# Designing a nanobody against a DUF503 protein

The target is a DUF503 domain-containing protein from Actinomycetota. Its site is a face of β-strands rich in alanine, valine and glycine, bordered by loops, histidines and a helix.

Target sequence: MRHRPLRLPGSQGRGRDRDLRRARDPTDVGHLHVALRLPACHSLKEKRALIKPILDGARRRYQVAAAEVGYQDKWQRAELGFAAVAGSARHVTDVLQSVERFVWSFPEVEVLETSSGFVDA

Starting nanobody: QVQLVESGGGLVQAGGSLRLSCAASGATRPFDIMTWFRQAPGKEREFVAAVITDIGITTYLPSVKGRFTISRDNAKNTVYLQMSSLKPEDTAVYYCGGIRLESSSGGRPERYWGQGTQVTVSS

In silico complex, binder last:
């Protein structure tokens, strides 16, 4: 984790934290967590078949890591995790917003909750 | 216990090449993202390259794109950074990193770091 103090006026040639953008820029890795309900699912095998296109689609369309991260033993619940890495926080945010919209496009699942943030270095 | 161990750093002349390696040990599952970062003295840690391990998609810091290549060997659970056309500004400690989406912390990703390997590029 990088913690940033400040500033320095007029000081040169030293490893000071004068670069406010560097000190205040978010991390280069973001995550999105999505909680799902699968109301018509009747087996773990069926659940896998329902979430696989979501995970695979997110990976290929938006170039993110994706995994089921919770409720692996429940038929009608799933938690999906996604992570994006880019050279800027804006790109990470844009990608994860697109992934969130993509998940909402699947009629077989009900999105219960989403949360996102950056993974500190 | 999961460990990341970098190797392959050293002193090299400008224009030269080095290949860094990072071996993951103690991990029973691969990382979802493997990364290289670097930190020069007095500077913040800087992203260099990443690979999304299951689909092989790579991303690079613009200043190294075309000169550095990240790759991996799934059989050895190892990631590499091939560096060529090295410049003095590439001088830094290079850190291997890993991100695992499945964690014991309720769905938040876990991030792992190696101890770093020094790369020094003389002009």

Residues are numbered sequentially along each chain, not by an antibody scheme. All structures and binding effects here are computed, and none has been tested experimentally. Each step makes swaps in the current lead, the best design so far.

## Step 1: Ala50→Leu/Ile52→Ala

In CDR2, Ala50 touches target Val85, and Ile52 rests on target Gln63, Val64 and Ala65. The pair of swaps is predicted to reduce affinity greatly. No reliable pose emerges. Leucine may crowd Val85, or alanine may leave a gap.

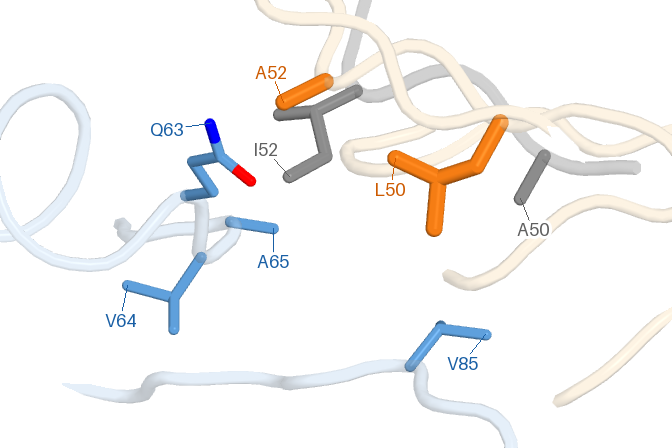
Ala50→Leu/Ile52→Ala near target Gln63, Val64, Ala65 and Val85, with old side chains gray, new ones orange and target residues blue. Throughout, dashed lines are the polar contacts of just the one model drawn; the discussion ignores those that don't recur across predictions.

## Step 2: Glu102→Arg/Gly107→Ser

In CDR3, Glu102 lies against target Val69 and hydrogen-bonds to target Gln72, while Gly107 grazes target His33 and Val69. Against the current lead, predicted binding is equivalent. Arginine loses the Gln72 bond, but serine bonds to target His33 and Glu79, perhaps compensating. Neither swap is kept.

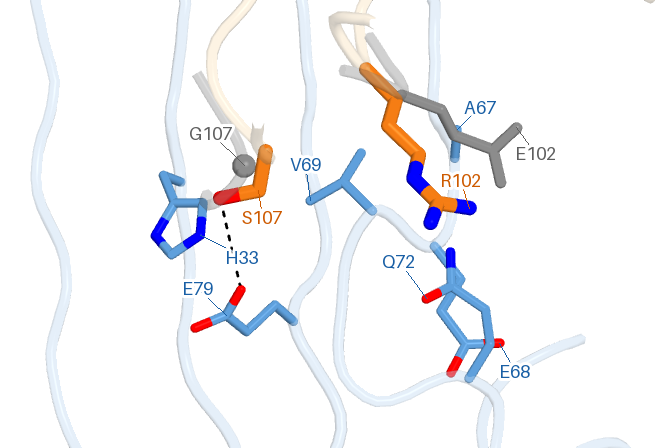
Glu102→Arg/Gly107→Ser near target His33, Val69, Gln72 and Glu79.

## Step 3: Leu101→Arg

Leu101 of CDR3 covers target Ala65 to Ala67 and Gly81 to Ala83. With arginine in place, modelled binding is far weaker, and no dependable pose is found. This largely nonpolar patch probably offers a buried charge no partner.

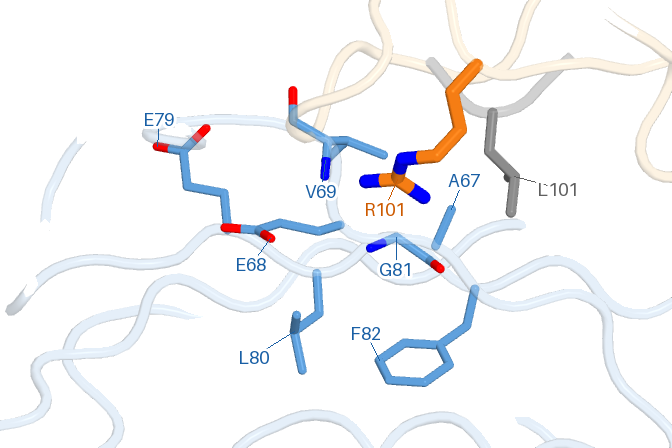
Leu101→Arg, laid onto the earlier pose, near target Ala67, Val69, Gly81 and Phe82.

## Step 4: Asp32→Ser

Asp32 in CDR1 only brushes target Ala65. The serine variant is predicted to match the current lead, which stays. Serine is equally peripheral, and binder Glu102 loses its contacts with target Val69 and Gln72 at no evident cost.

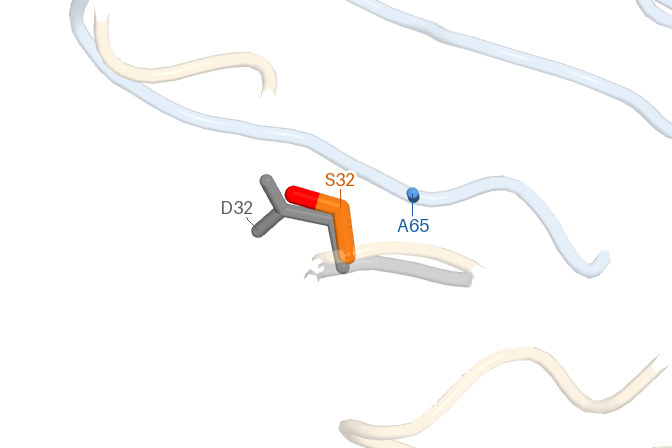
Asp32→Ser beside target Ala65.

## Step 5: Asp54→Ile/Gly107→Asp

Asp54 in CDR2 forms a salt bridge with Arg59 on the target helix, while Gly107 makes only glancing contact. Bearing both swaps, the binder has about unchanged predicted strength, so neither is adopted. Isoleucine leans on Arg59, Asp107 finds no steady partner, and binder Phe37 and Phe47 leave target Asp28. The salt bridge appears replaceable.

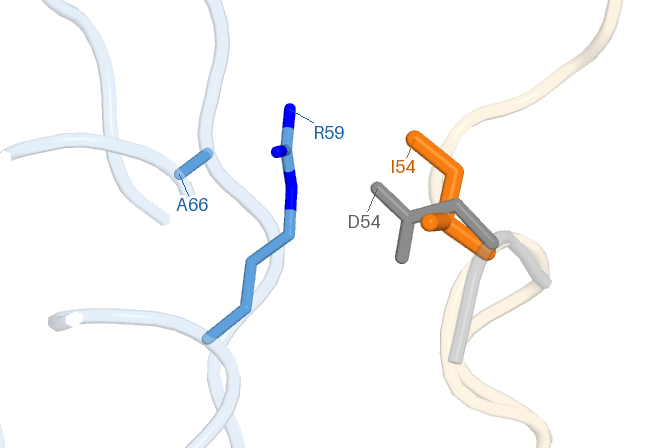
Asp54→Ile near target Arg59 and Ala66.

## Step 6: Ile57→Thr/Pro109→Ile

Ile57 in CDR2 touches target Gln63, and Pro109 in CDR3 sits on target His31 and Val119. Together the swaps are predicted to enhance affinity, and this design becomes the current lead.

Both positions keep their partners, but the pose shifts. The backbone of binder Glu102 now hydrogen-bonds to target His33, and binder Ser104 bonds to target Glu79, while some packing elsewhere is lost. Removing proline's constraint may let CDR3 settle, though threonine could also contribute.

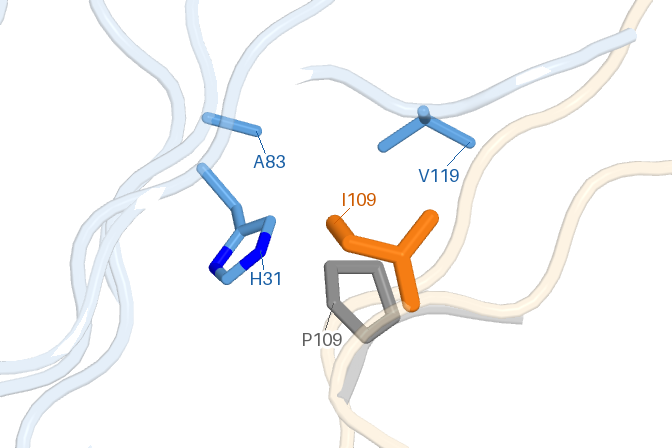
Pro109→Ile among target His31, Ala83 and Val119.

## Step 7: Ile52→Arg/Thr57→Asn

Ile52 now contacts target Val64 and Ala65, and Thr57 contacts target Gln63. Relative to the current lead, computed binding is weaker. Arginine and asparagine bond to the target backbone at Gln63 and Arg59, respectively. However, position 52 gives up its nonpolar contacts and binder Arg108 leaves target His31 and His33, losses that likely outweigh the new bonds.

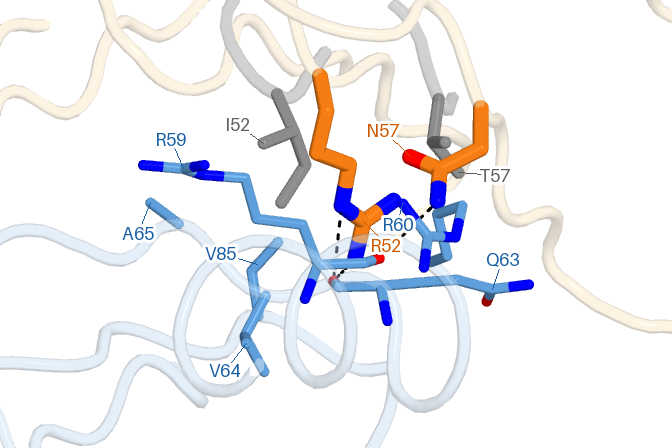
Ile52→Arg/Thr57→Asn near target Arg59, Gln63, Val64 and Ala65.

## Step 8: Ile33→Pro/Ala50→Ser

Binder Ile33 in CDR1 covers target Ala65, Ala83 and Val85, and Ala50 also meets Val85. With these swaps in place, predicted binding is much weaker, with no trustworthy pose. Proline may distort the backbone, or serine's hydroxyl may suit the nonpolar surroundings poorly.

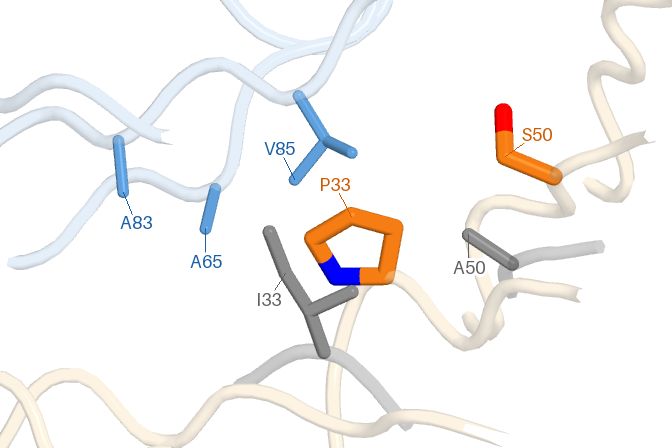
Ile33→Pro/Ala50→Ser facing target Ala65, Ala83 and Val85.

## Step 9: Leu101→Val/Glu102→His

Leu101 spans target Ala65, Ala66 and Gly81 to Ala83, while Glu102 makes its backbone bond to target His33. The variant falls far short of the current lead in modelled binding. In a shifted pose, valine reaches only Gly81, histidine just skims target Val69, and binder Ser104 releases target Glu79. Valine may be too short, although histidine could share the blame.

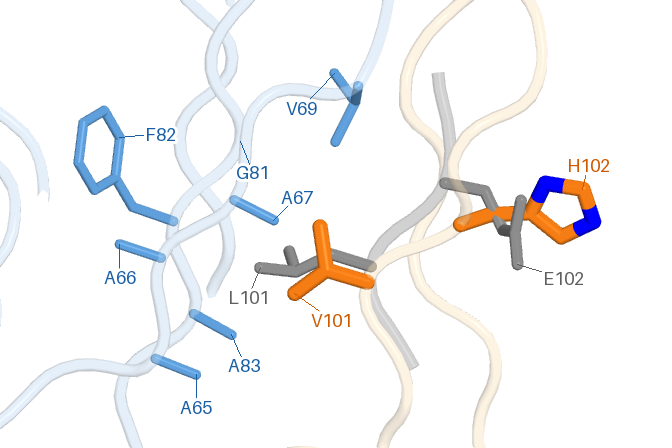
Leu101→Val/Glu102→His near target Ala65, Val69, Gly81 and Ala83.

## Step 10: Ile33→Phe

Ile33 rests on target Ala65, Ala83 and Val85. Bearing phenylalanine, the binder is expected to bind far less strongly. The ring keeps those partners and adds target Ala84, so contacts alone do not explain the drop. The pose moves, which suggests the ring is too bulky.

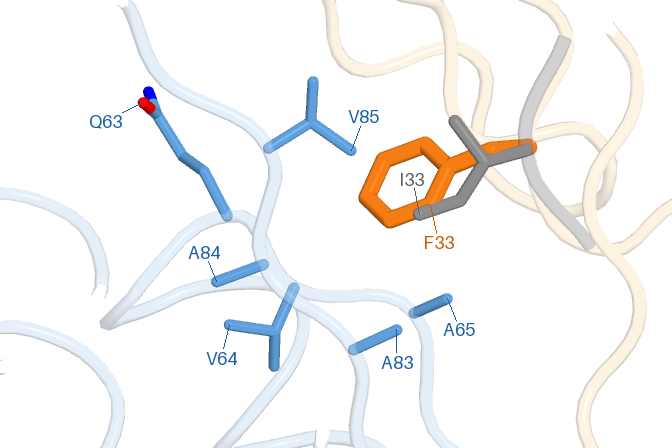
Ile33→Phe against target Ala65, Ala83, Ala84 and Val85.

## Step 11: Ile109→Trp

Ile109 lies on target His31 and Val119. Tryptophan is predicted to reduce affinity sharply. As the pose shifts, it leaves Val119 and spreads over target Ala65 and Gly81 to Ala83. Binder Leu101 loses Ala65 and Ala66, and binder Ile52 loses Ala65. The large ring seems to displace side chains that already fit well.

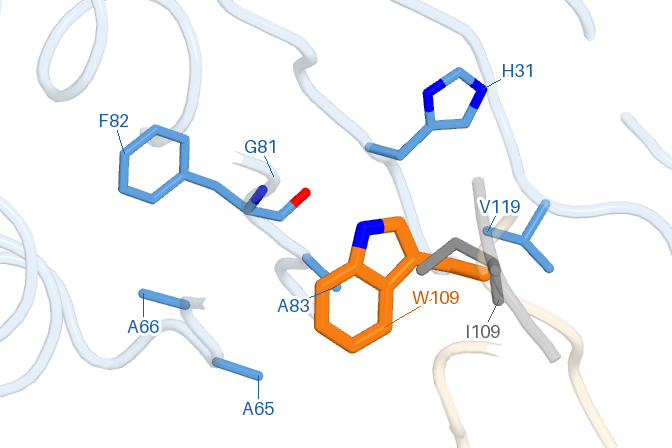
Ile109→Trp near target His31, Ala65, Phe82, Ala83 and Val119.

## Step 12: Asp54→Ser/Leu101→Gly

Asp54 pairs with target Arg59, and Leu101 covers the target's alanine-rich patch. Against the current lead, predicted binding is far weaker, and no credible pose forms. Step 5 tolerated losing the salt bridge, so removing the leucine side chain is the likelier cause.

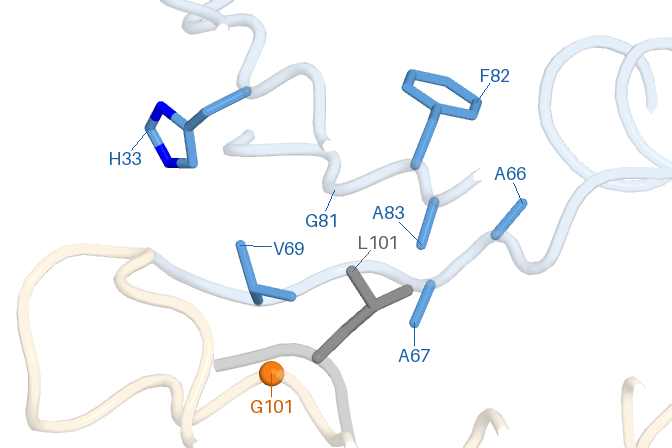
Leu101→Gly over target Ala66, Gly81, Phe82 and Ala83.

## Step 13: Arg108→Lys

Arg108 in CDR3 lies along target His31 and His33, bonding to His33 through its backbone and also to target Ser115. With lysine in place, modelled binding is stronger, giving a new current lead. Lysine retains all these interactions in a shifted pose, so the contacts leave the gain unexplained. Its slimmer tip may fit more easily.

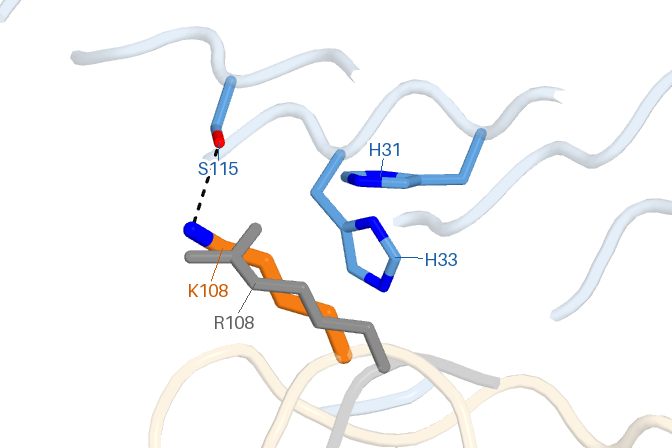
Arg108→Lys beside target His31, His33 and Ser115.

## Step 14: Ile33→Phe/Ile52→Trp

Ile33 touches target Ala65, Ala83 and Val85, and Ile52 touches target Val64 and Ala65. This variant underperforms the current lead in predicted binding. Both rings find contacts, with tryptophan bonding to the backbone of target Gln63. But the pose changes, binder Asp54 and Ile55 lose their interactions with target Arg59, and Leu101 loses target Ala83. The added bulk probably pushes neighbors out of place.

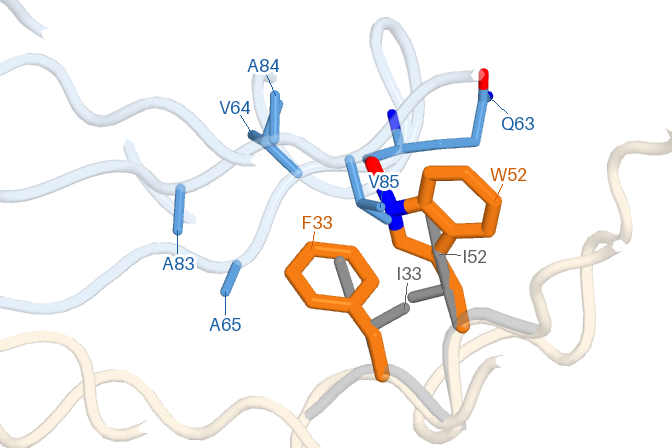
Ile33→Phe/Ile52→Trp near target Gln63, Val64, Ala65 and Val85, with the old binder laid onto the new pose.

## Step 15: Gly106→Ser/Arg111→Leu

In CDR3, Gly106 has no lasting target contact, while Arg111 touches target Val119 and bonds to the backbone of target Asp120. Bearing both swaps, the binder is predicted to bind more strongly and becomes the current lead.

Leucine keeps Val119 without the hydrogen bond, and serine still has no steady partner. The pose shifts, bringing framework Phe47 onto target Ala86 and Gly87. Leucine may suit the nonpolar valine better, or serine may steady the loop.

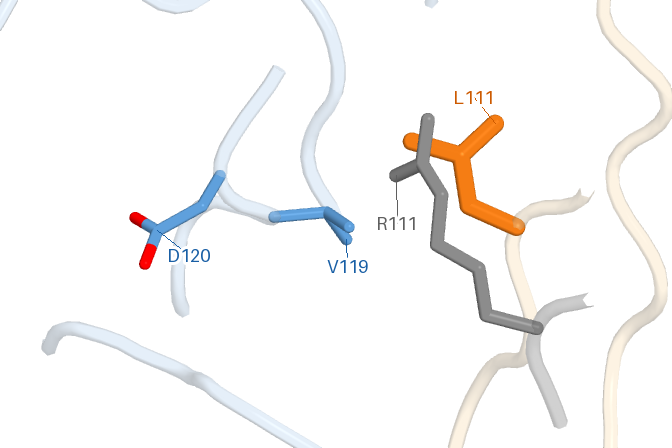
Arg111→Leu beside target Val119 and Asp120.

## Step 16: Ile52→Tyr/Lys108→Tyr

Ile52 contacts target Gln63 to Ala65, while Lys108 contacts target His3, His31, His33 and Ser115. The swaps are predicted to preserve affinity and are not kept. Tyr52 bonds to the target backbone at Gln63 and Val85, and Tyr108 bonds to His31 but loses Ser115. In the shifted pose, binder Ile33 and Ala50 leave Val85, so gains and losses plausibly cancel.

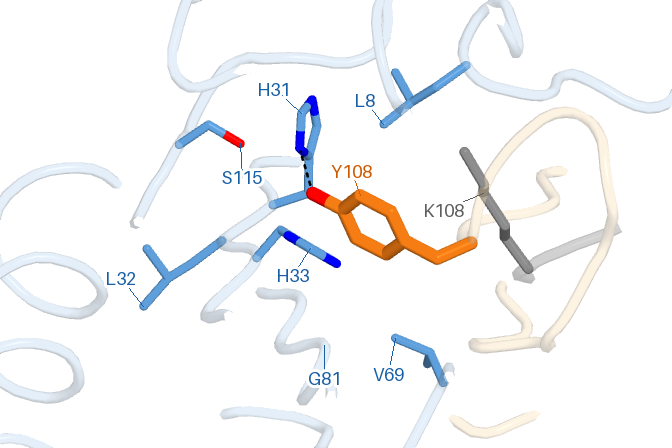
Lys108→Tyr near target His31, Leu32, His33, Val69 and Ser115.

## Step 17: Asp32→Met/Lys108→Arg

Asp32 grazes target Ala65, and Lys108 lies against the target's three histidines and bonds to its Ser115. Compared with the current lead, computed binding is weaker. Methionine gains packing on target Ala65 to Ala67, while arginine loses target His3. This agrees with step 13's preference for lysine, though methionine may also contribute.

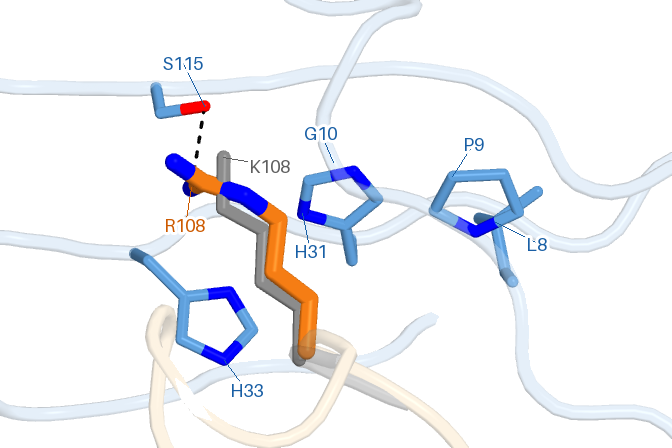
Lys108→Arg near target His31, His33 and Ser115, with the old binder laid onto the new pose.

## The resulting design

The best design comes from step 15 and carries Ile57→Thr/Gly106→Ser/Arg108→Lys/Pro109→Ile/Arg111→Leu. It is predicted to bind far better than the starting nanobody, with a confidently modelled interface.

Final sequence: QVQLVESGGGLVQAGGSLRLSCAASGATRPFDIMTWFRQAPGKEREFVAAVITDIGTTTYLPSVKGRFTISRDNAKNTVYLQMSSLKPEDTAVYYCGGIRLESSSSGKIELYWGQGTQVTVSS

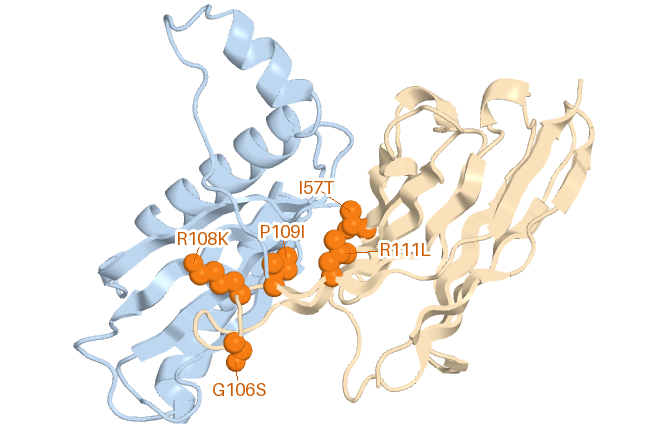
The final complex, with the target pale blue, the binder pale orange and side chains that differ from the start as orange spheres.

## What this target wants

The predictions favor medium-sized aliphatic side chains on the target's nonpolar strands. Binder Leu101 covers target Ala65, Ala66 and Gly81 to Ala83, and every variant replacing it fares much worse. Binder Ile33, Ala50 and Ile52 cover the adjoining surface from target Gln63 to Ala65 and around Val85, while Ile109 and Leu111 meet target Val119.

Around this core, the models favor lysine at binder 108 against the histidines, with CDR3 hydrogen bonds to target His33, Glu79 and Ser115. Target Arg59 appears to accept either a salt bridge or nonpolar packing from binder 54.

The predictions argue against charge or shorter side chains at binder 101, and against large rings at 33 and 109. Extra contacts tend not to help when they displace existing ones.